# A minibinder against a MerR family transcriptional regulator

The target is a MerR family transcriptional regulator from Lactobacillaceae.

Target sequence: MKKGSGIKEVSQKYNLSVYTIRYYEKIGLYKVPRNENGIRVFDGDTLLRINAIVYYRRAGISIKQIQQIFRTPTQDKEHIKIFLQTKEKLLKQLDDLEKTINFLDYKISYHEKELSKKDSKEMDIN

Starting binder sequence: QSLEDLLERFDPEGVDELIRRNAARTGDTTPESTRESAKRELDDDDGDDDEEFFALIERLLRLRQQ

In silico complex, binder last:
Amino acid sequence: MKKGSGIKEVSQKYNLSVYTIRYYEKIGLYKVPRNENGIRVFDGDTLLRINAIVYYRRAGISIKQIQQIFRTPTQDKEHIKIFLQTKEKLLKQLDDLEKTINFLDYKISYHEKELSKKDSKEMDIN
Amino acid sequence: QSLEDLLERFDPEGVDELIRRNAARTGDTTPESTRESAKRELDDDDGDDDEEFFALIERLLRLRQQ
Repeated sequence: MKKGSGIKEVSQKYNLSVYTIRYYEKIGLYKVPRNENGIRVFDGDTLLRINAIVYYRRAGISIKQIQQIFRTPTQDKEHIKIFLQTKEKLLKQLDDLEKTINFLDYKISYHEKELSKKDSKEMDIN
Repeated sequence: QSLEDLLERFDPEGVDELIRRNAARTGDTTPESTRESAKRELDDDDGDDDEEFFALIERLLRLRQQ
């Protein structure tokens, strides 16, 4: 088993600032043991928890909800409810993004057509 | 480093909370005051300075002052 990671390795691995990693510890999302030199050593279980926090936050789950999830590991129905509500919001956002991309495709096609007309006109003149 | 790249590495709830707590405690939102609040809140014996955080705070507070 790997002994542990330093905070700079964790920062790079999860694309989190050192401040954010320490903030999450300060508000109780995990506790990081320190070695004999007083330096934080992140073990595998802590890294798994940080990974979960990163995905929950990307999904829009609040810090308060994450604290509740971690405090109540056996409340499966309540966790499923949170995750399903979050998933539905993400699916709506995905649909909106798809519509936005389709609009851009329409605009790109329009300007490509106009550019083709200009190139043909310049060639005909010469 | 772009501001967007810098912002991705921070949790906005944590940054907003720090700014709010510092303003409530001191009445001051300058980068220097907020930087001191961050140092007080962090138990960091690793010896690392959080220059990345200070860069973010300075840029955000300058934008708010416009």

None of these binders has been made or assayed, so every structure and every effect on binding is a computed prediction.

## The binder's helices and connecting loops

The first candidate changes arginine 59 to alanine in helix 4 of the binder. Applied to the starting design, this substitution is predicted to be binding-neutral. The starting design cannot be placed reliably on the target, so we have no old contacts to compare, and Ala59 makes no consistent contact in the variant. The starting design remains the current lead.

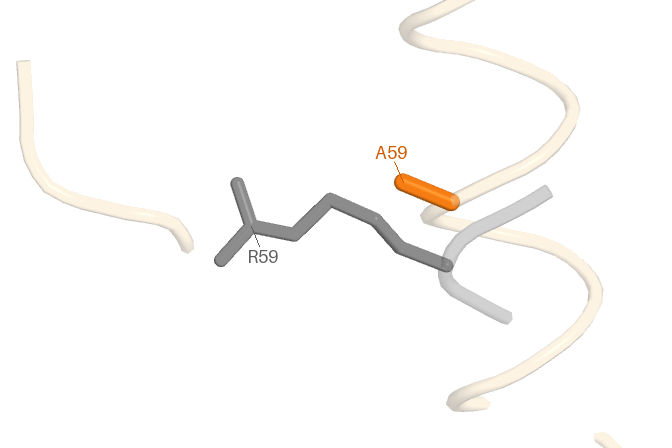
Arginine 59 to alanine, with the old side chain in gray and the new one in orange; target residues, blue in these close-ups, are too distant to appear here. Throughout, dashed lines are the polar contacts of just the one model drawn; some don't hold up in repeat predictions, and the text doesn't count them.

Next comes arginine 9 to glycine, in helix 1. Of the two, the current lead and this variant, the better predicted binder is the lead. Neither has a well-defined binding mode. Glycine removes a long, charged side chain and tends to loosen a helix, and either effect might contribute.

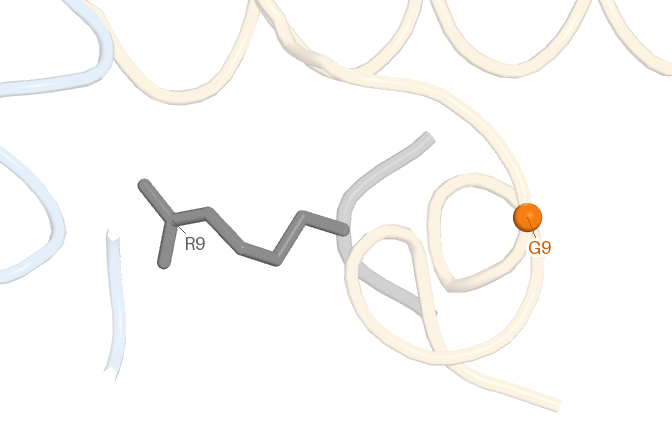
Arginine 9 to glycine, with the old binder superposed on the new pose and no target residue near enough to show.

For glutamate 52 to histidine, in helix 4, the predicted binding outlook is likely negative. An acid that suits helices gives way to a mostly neutral ring, but with the docking uncertain before and after, I cannot tie the loss to any contact. Glu52 stays.

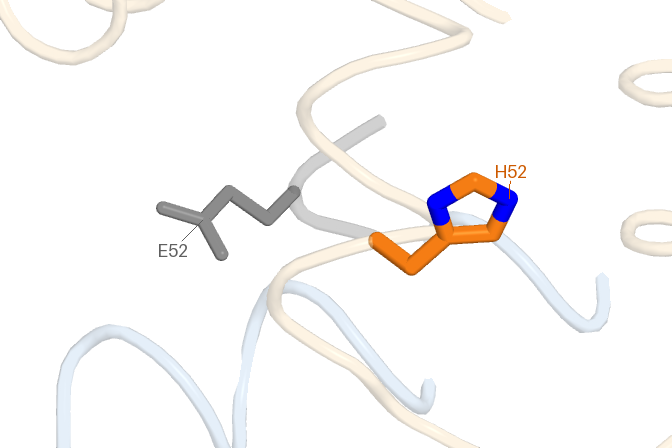
Glutamate 52 to histidine, with the old binder overlaid on the new pose and no target residue in range.

Another candidate returns to helix 1 and changes arginine 9 to glutamine. Applied to the current lead, this is expected to disfavor binding. Again there is no dependable complex to inspect. Glutamine is comfortable in a helix, though, so backbone flexibility alone would not explain why both it and glycine fall short. The arginine's charge or reach probably matters.

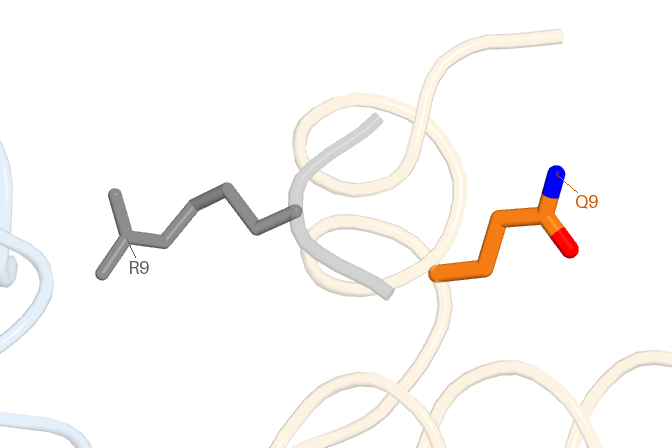
Arginine 9 to glutamine, with the old binder superposed on the new pose and no target residue close enough to draw.

At position 13, in helix 2, the substitution is glutamate 13 to glycine. Between this variant and the current lead, the prediction prefers the lead. The binder's placement remains unresolved, so the cost could lie in the missing carboxylate, a more flexible helix, or both.

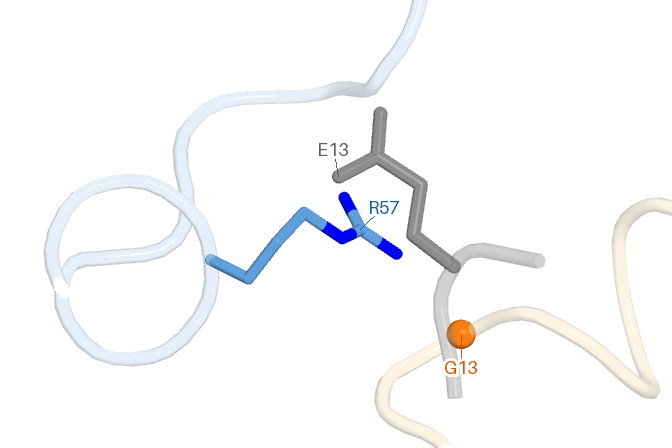
Glutamate 13 to glycine, with the old binder overlaid on the new pose and target Arg57 shown.

With aspartate 11 to glutamine, in the loop between helices 1 and 2, the computed outlook for binding is likely negative. The side chain becomes longer and loses its charge. Neither design docks convincingly enough to say which matters, and Asp11 is retained.

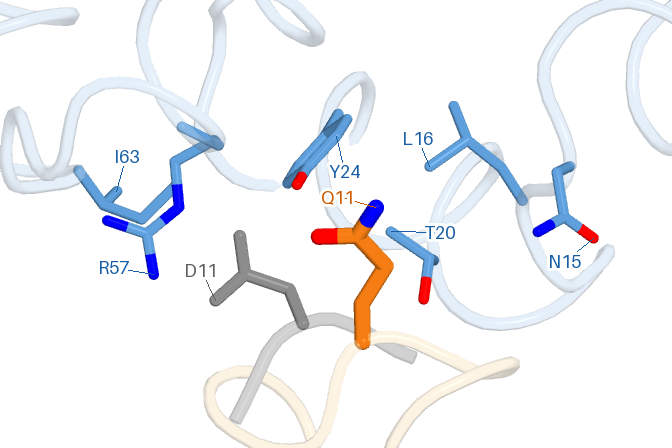
Aspartate 11 to glutamine, shown with target Asn15, Leu16, Thr20, Tyr24, Arg57 and Ile63.

Changing aspartate 43 to glutamate, in the loop after helix 3, leaves predicted binding about where it was. The charge is preserved, the side chain grows by a methylene, and the binder still has no settled position on the target. The substitution is not carried forward.

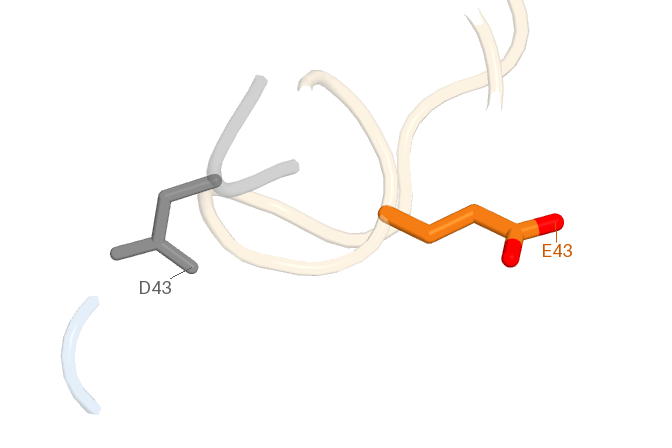
Aspartate 43 to glutamate, with the old binder superposed on the new pose and no target residue within drawing distance.

The next candidate changes aspartate 50 to alanine, in helix 4. Of the variant and the current lead, the better predicted binder is the variant. Ala50 has no persistent contact with the target, so a direct interaction does not explain the gain. This stretch of the binder is very acidic, and alanine may ease local repulsion while stabilizing the helix. The variant becomes the current lead, and it has a modelled pose from which we can read contacts.

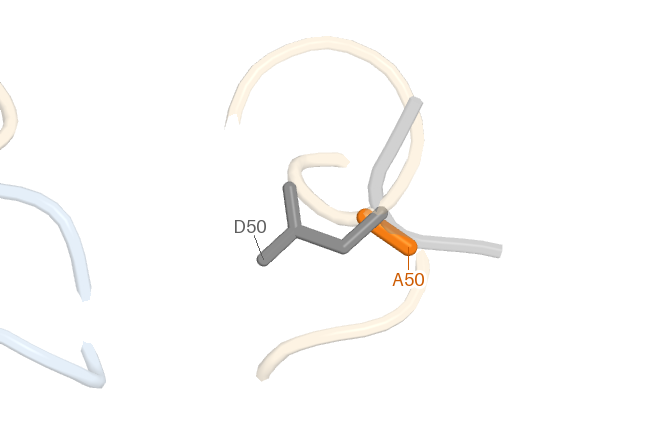
Aspartate 50 to alanine, with the old binder overlaid on the new pose and no target residue near enough to appear.

## Helix 2 and the target's tyrosines

For glycine 14 to methionine, in helix 2, the predicted binding outlook is likely positive. Gly14 offers only a backbone hydrogen bond to target Tyr19, whereas Met14 lies against target Tyr19, Thr20 and Tyr23. A flexible, sulfur-containing side chain fits well against aromatic rings, and it plausibly fills space that glycine leaves empty.

The rest of the interface shifts too. Binder Glu13 now meets target Arg57 and Ser62, binder Ala38 reaches target Tyr19, and binder Arg21 no longer sits near the like charge of target Lys26. In exchange, target Arg22 loses a hydrogen bond to the backbone of binder Glu41 and a salt bridge to binder Asp43. The benefit may therefore come partly from reseating the binder. Met14 joins Ala50 in the current lead.

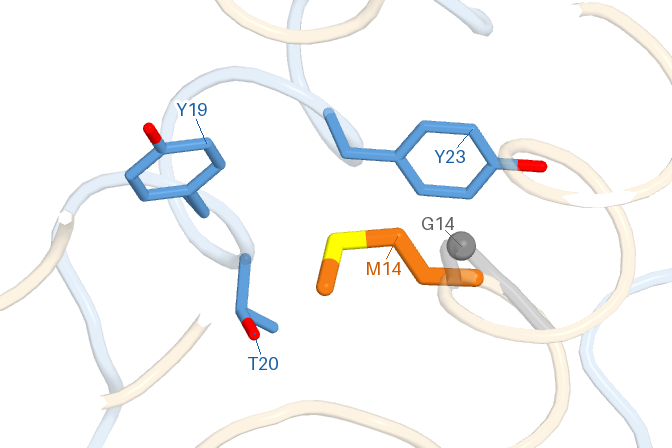
Glycine 14 to methionine, shown with target Tyr19, Thr20 and Tyr23.

Applied to this new lead, methionine 14 to valine disfavors binding in the prediction. Valine still touches target Thr20 and Tyr23 and picks up Tyr24, but it gives up Tyr19. Since methionine outperforms both glycine and valine, I infer that the site needs a nonpolar side chain long enough to span Tyr19 and Tyr23. Valine's branching may also suit the helix less well. Met14 stays.

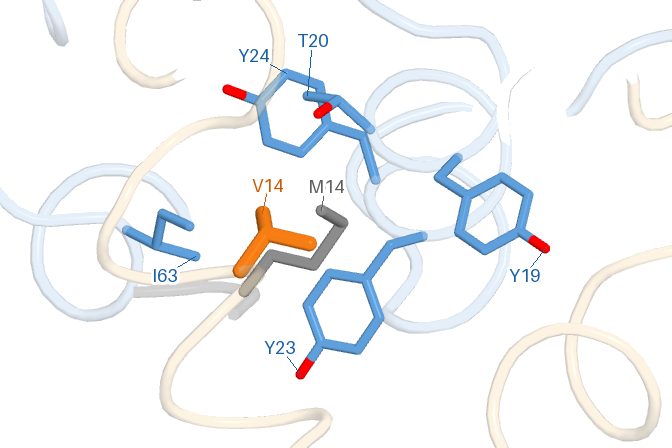
Methionine 14 to valine, shown with target Tyr19, Thr20, Tyr23, Tyr24 and Ile63.

## Around target Ser17 and Tyr19

In the binder loop after helix 1, the next substitution is phenylalanine 10 to tyrosine. Of the two designs, the current lead is expected to bind better. Both rings rest against target Ser17 and Tyr19, but the variant loses contacts elsewhere, between binder Leu42 and target Lys26 and between binder Asp49 and target Ser17. Making room for the added hydroxyl may nudge the binder out of position.

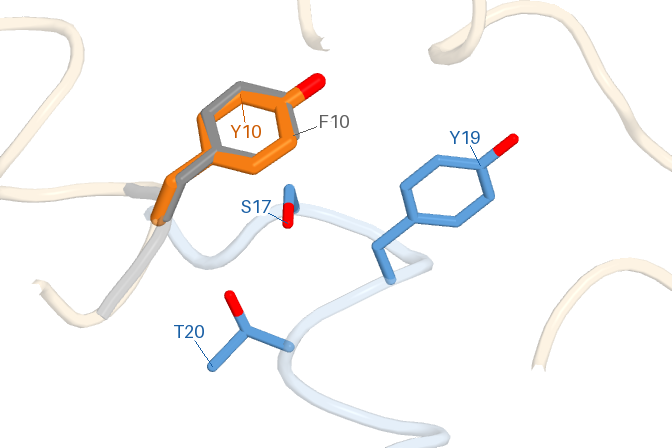
Phenylalanine 10 to tyrosine, shown with target Ser17, Tyr19 and Thr20.

For phenylalanine 10 to leucine, the computed binding outlook is strongly negative. Where Phe10 sits against target Ser17 and Tyr19, the leucine variant cannot be docked with any certainty. Hydrophobicity alone is apparently insufficient. Taken with the tyrosine result, this suggests a need for a flat aromatic ring without a polar tip, and the lead keeps Phe10.

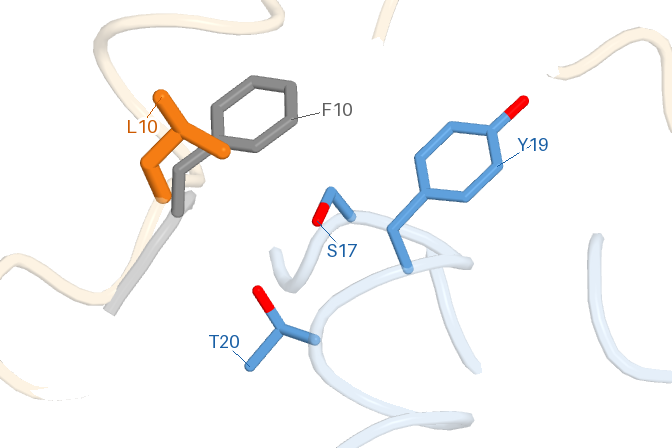
Phenylalanine 10 to leucine, with target Ser17, Tyr19 and Thr20 drawn.

Back in helix 4, alanine 50 to isoleucine is predicted to disfavor binding by a wide margin. In the current lead, Ala50 now nestles against target Tyr19, while Ile50 holds no stable contact. Also lost are the hydrogen bond from the binder's Asp11 backbone to target Thr20, and the contacts of binder Ala38 with target Tyr19 and binder Leu42 with target Lys26. Alanine fares better than both aspartate and isoleucine, which points to a small, helix-favoring residue here, so Ala50 remains.

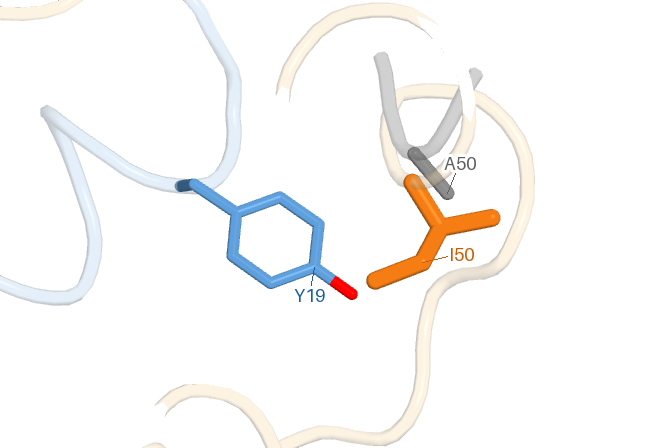
Alanine 50 to isoleucine, shown with target Tyr19.

## Target Arg57 and the exposed target backbone

The next candidate changes glutamate 13 to leucine, in helix 2. Between it and the current lead, the stronger predicted binder is the lead. Glu13 lies along target Arg57, Ser62 and Ile63, forming a salt bridge with Arg57 and a hydrogen bond to the backbone of Ile63. Leucine retains only the packing against Arg57. It is a good helix former, yet like glycine earlier it falls short, so the carboxylate is the likely common factor.

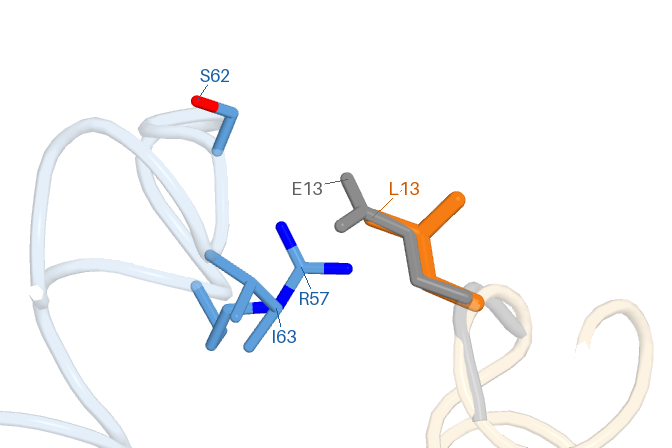
Glutamate 13 to leucine, shown with target Arg57, Ser62 and Ile63.

With aspartate 49 to glutamate, in helix 4, the modelled outlook for binding is likely positive. Both acids contact target Ser17, Val18 and Tyr19 and hydrogen-bond to the backbone of Val18, but glutamate also reaches the backbone of Tyr19. These residues begin a target helix, where free amide groups welcome a negative charge, and the extra methylene probably lets the carboxylate cap that helix more fully.

Elsewhere, the backbone of binder Leu42 gains a hydrogen bond to target Arg22, while Leu42 leaves target Lys26 and binder Ala38 leaves target Tyr19. Glu49 is carried into the current lead alongside Met14 and Ala50.

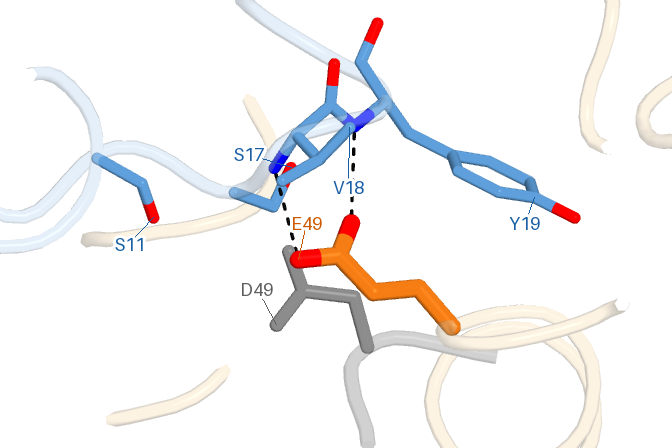
Aspartate 49 to glutamate, shown with target Ser11, Ser17, Val18 and Tyr19.

## Along the target helix from Tyr19 to Lys26

Applied to the current lead, phenylalanine 53 to leucine in helix 4 is expected to weaken binding. Leucine still touches target Tyr19, as the ring does, and binder Leu42 regains target Lys26. However, binder Arg9 no longer rests against target Ser17, and binder Glu49 loses its hydrogen bond to the Tyr19 backbone. The larger ring may support the geometry that these neighboring contacts need. Phe53 is kept.

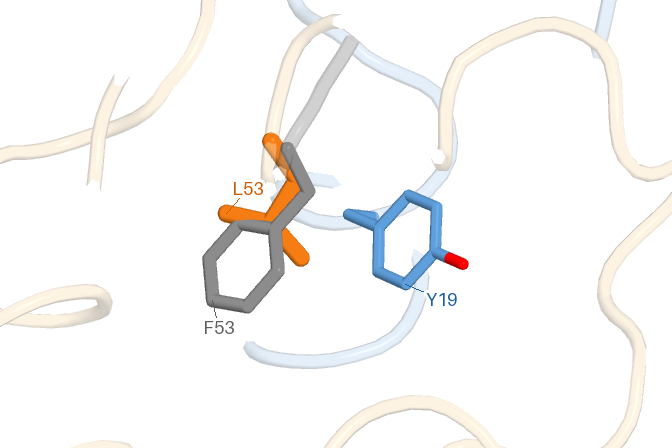
Phenylalanine 53 to leucine, shown with target Tyr19.

In helix 3, a candidate changes glutamate 41 to lysine. Of the two designs, the current lead is by far the better predicted binder. Glu41 lies against target Lys26, and after the charge reversal no reliable binding mode remains. Repulsion between the lysines is a reasonable inference, although the modelled Glu41 contact is one of packing, with no defined salt bridge. The substitution is dropped.

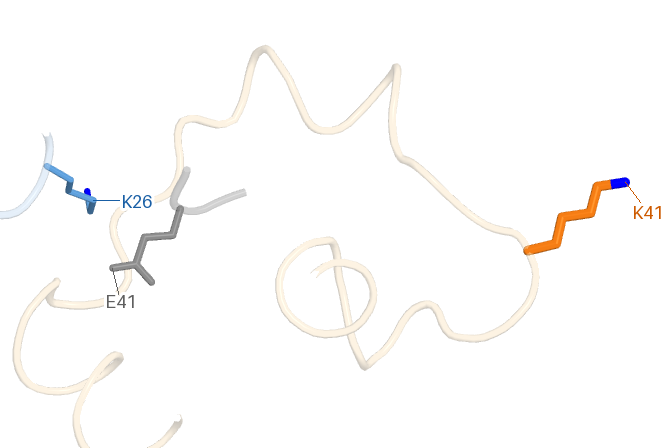
Glutamate 41 to lysine, with the variant superposed on the earlier design's pose and target Lys26 shown.

## The assembled interface

The best design overall carries aspartate 50 to alanine, glycine 14 to methionine and aspartate 49 to glutamate. It is predicted to bind far better than the starting design, and its interface is modelled with confidence.

Final binder sequence: QSLEDLLERFDPEMVDELIRRNAARTGDTTPESTRESAKRELDDDDGDEAEEFFALIERLLRLRQQ

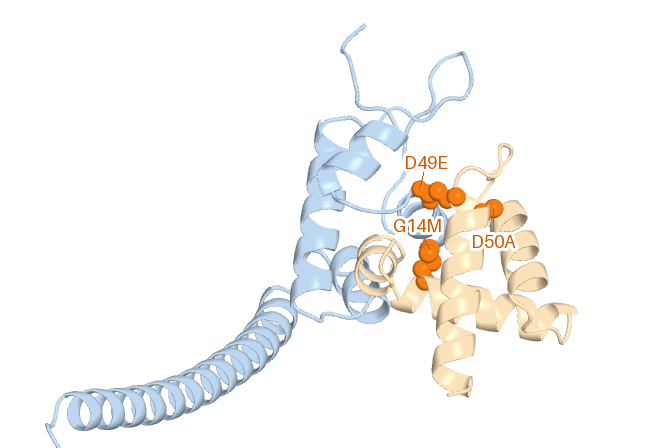
The whole final complex, with the target in pale blue, the binder in pale orange and the side chains that differ from the start as orange spheres.

The predictions favor a binder that surrounds target Tyr19 with closely fitted nonpolar side chains. On the binder, that means phenylalanine at positions 10 and 53, a long, flexible methionine at 14 that also covers target Thr20 and Tyr23, and a small alanine at 50. Binder Leu42 adds packing against target Tyr19, Arg22 and Tyr23, though no candidate varies it.

Around this center, they favor acids that can reach the target's backbone amides and basic side chains. Binder Glu49 caps the target helix at Val18 and Tyr19, binder Asp11 and Glu13 pair with target Arg57, and binder Glu41 sits beside target Lys26. Binder Asp44, also never varied, forms a salt bridge with target Arg22. Arginine is preferred at binder position 9, where it lies against target Asn15 and Ser17 while its backbone hydrogen-bonds to Ser17 and Thr20.

The largest predicted penalties come from leucine at binder position 10, bulky isoleucine at 50 and a positive charge at 41. The predictions also argue against adding a hydroxyl to Phe10, shrinking Met14 or Phe53, and removing the charge from Arg9, Asp11, Glu13 or Glu52, although no target contact accounts for the preference at Glu52.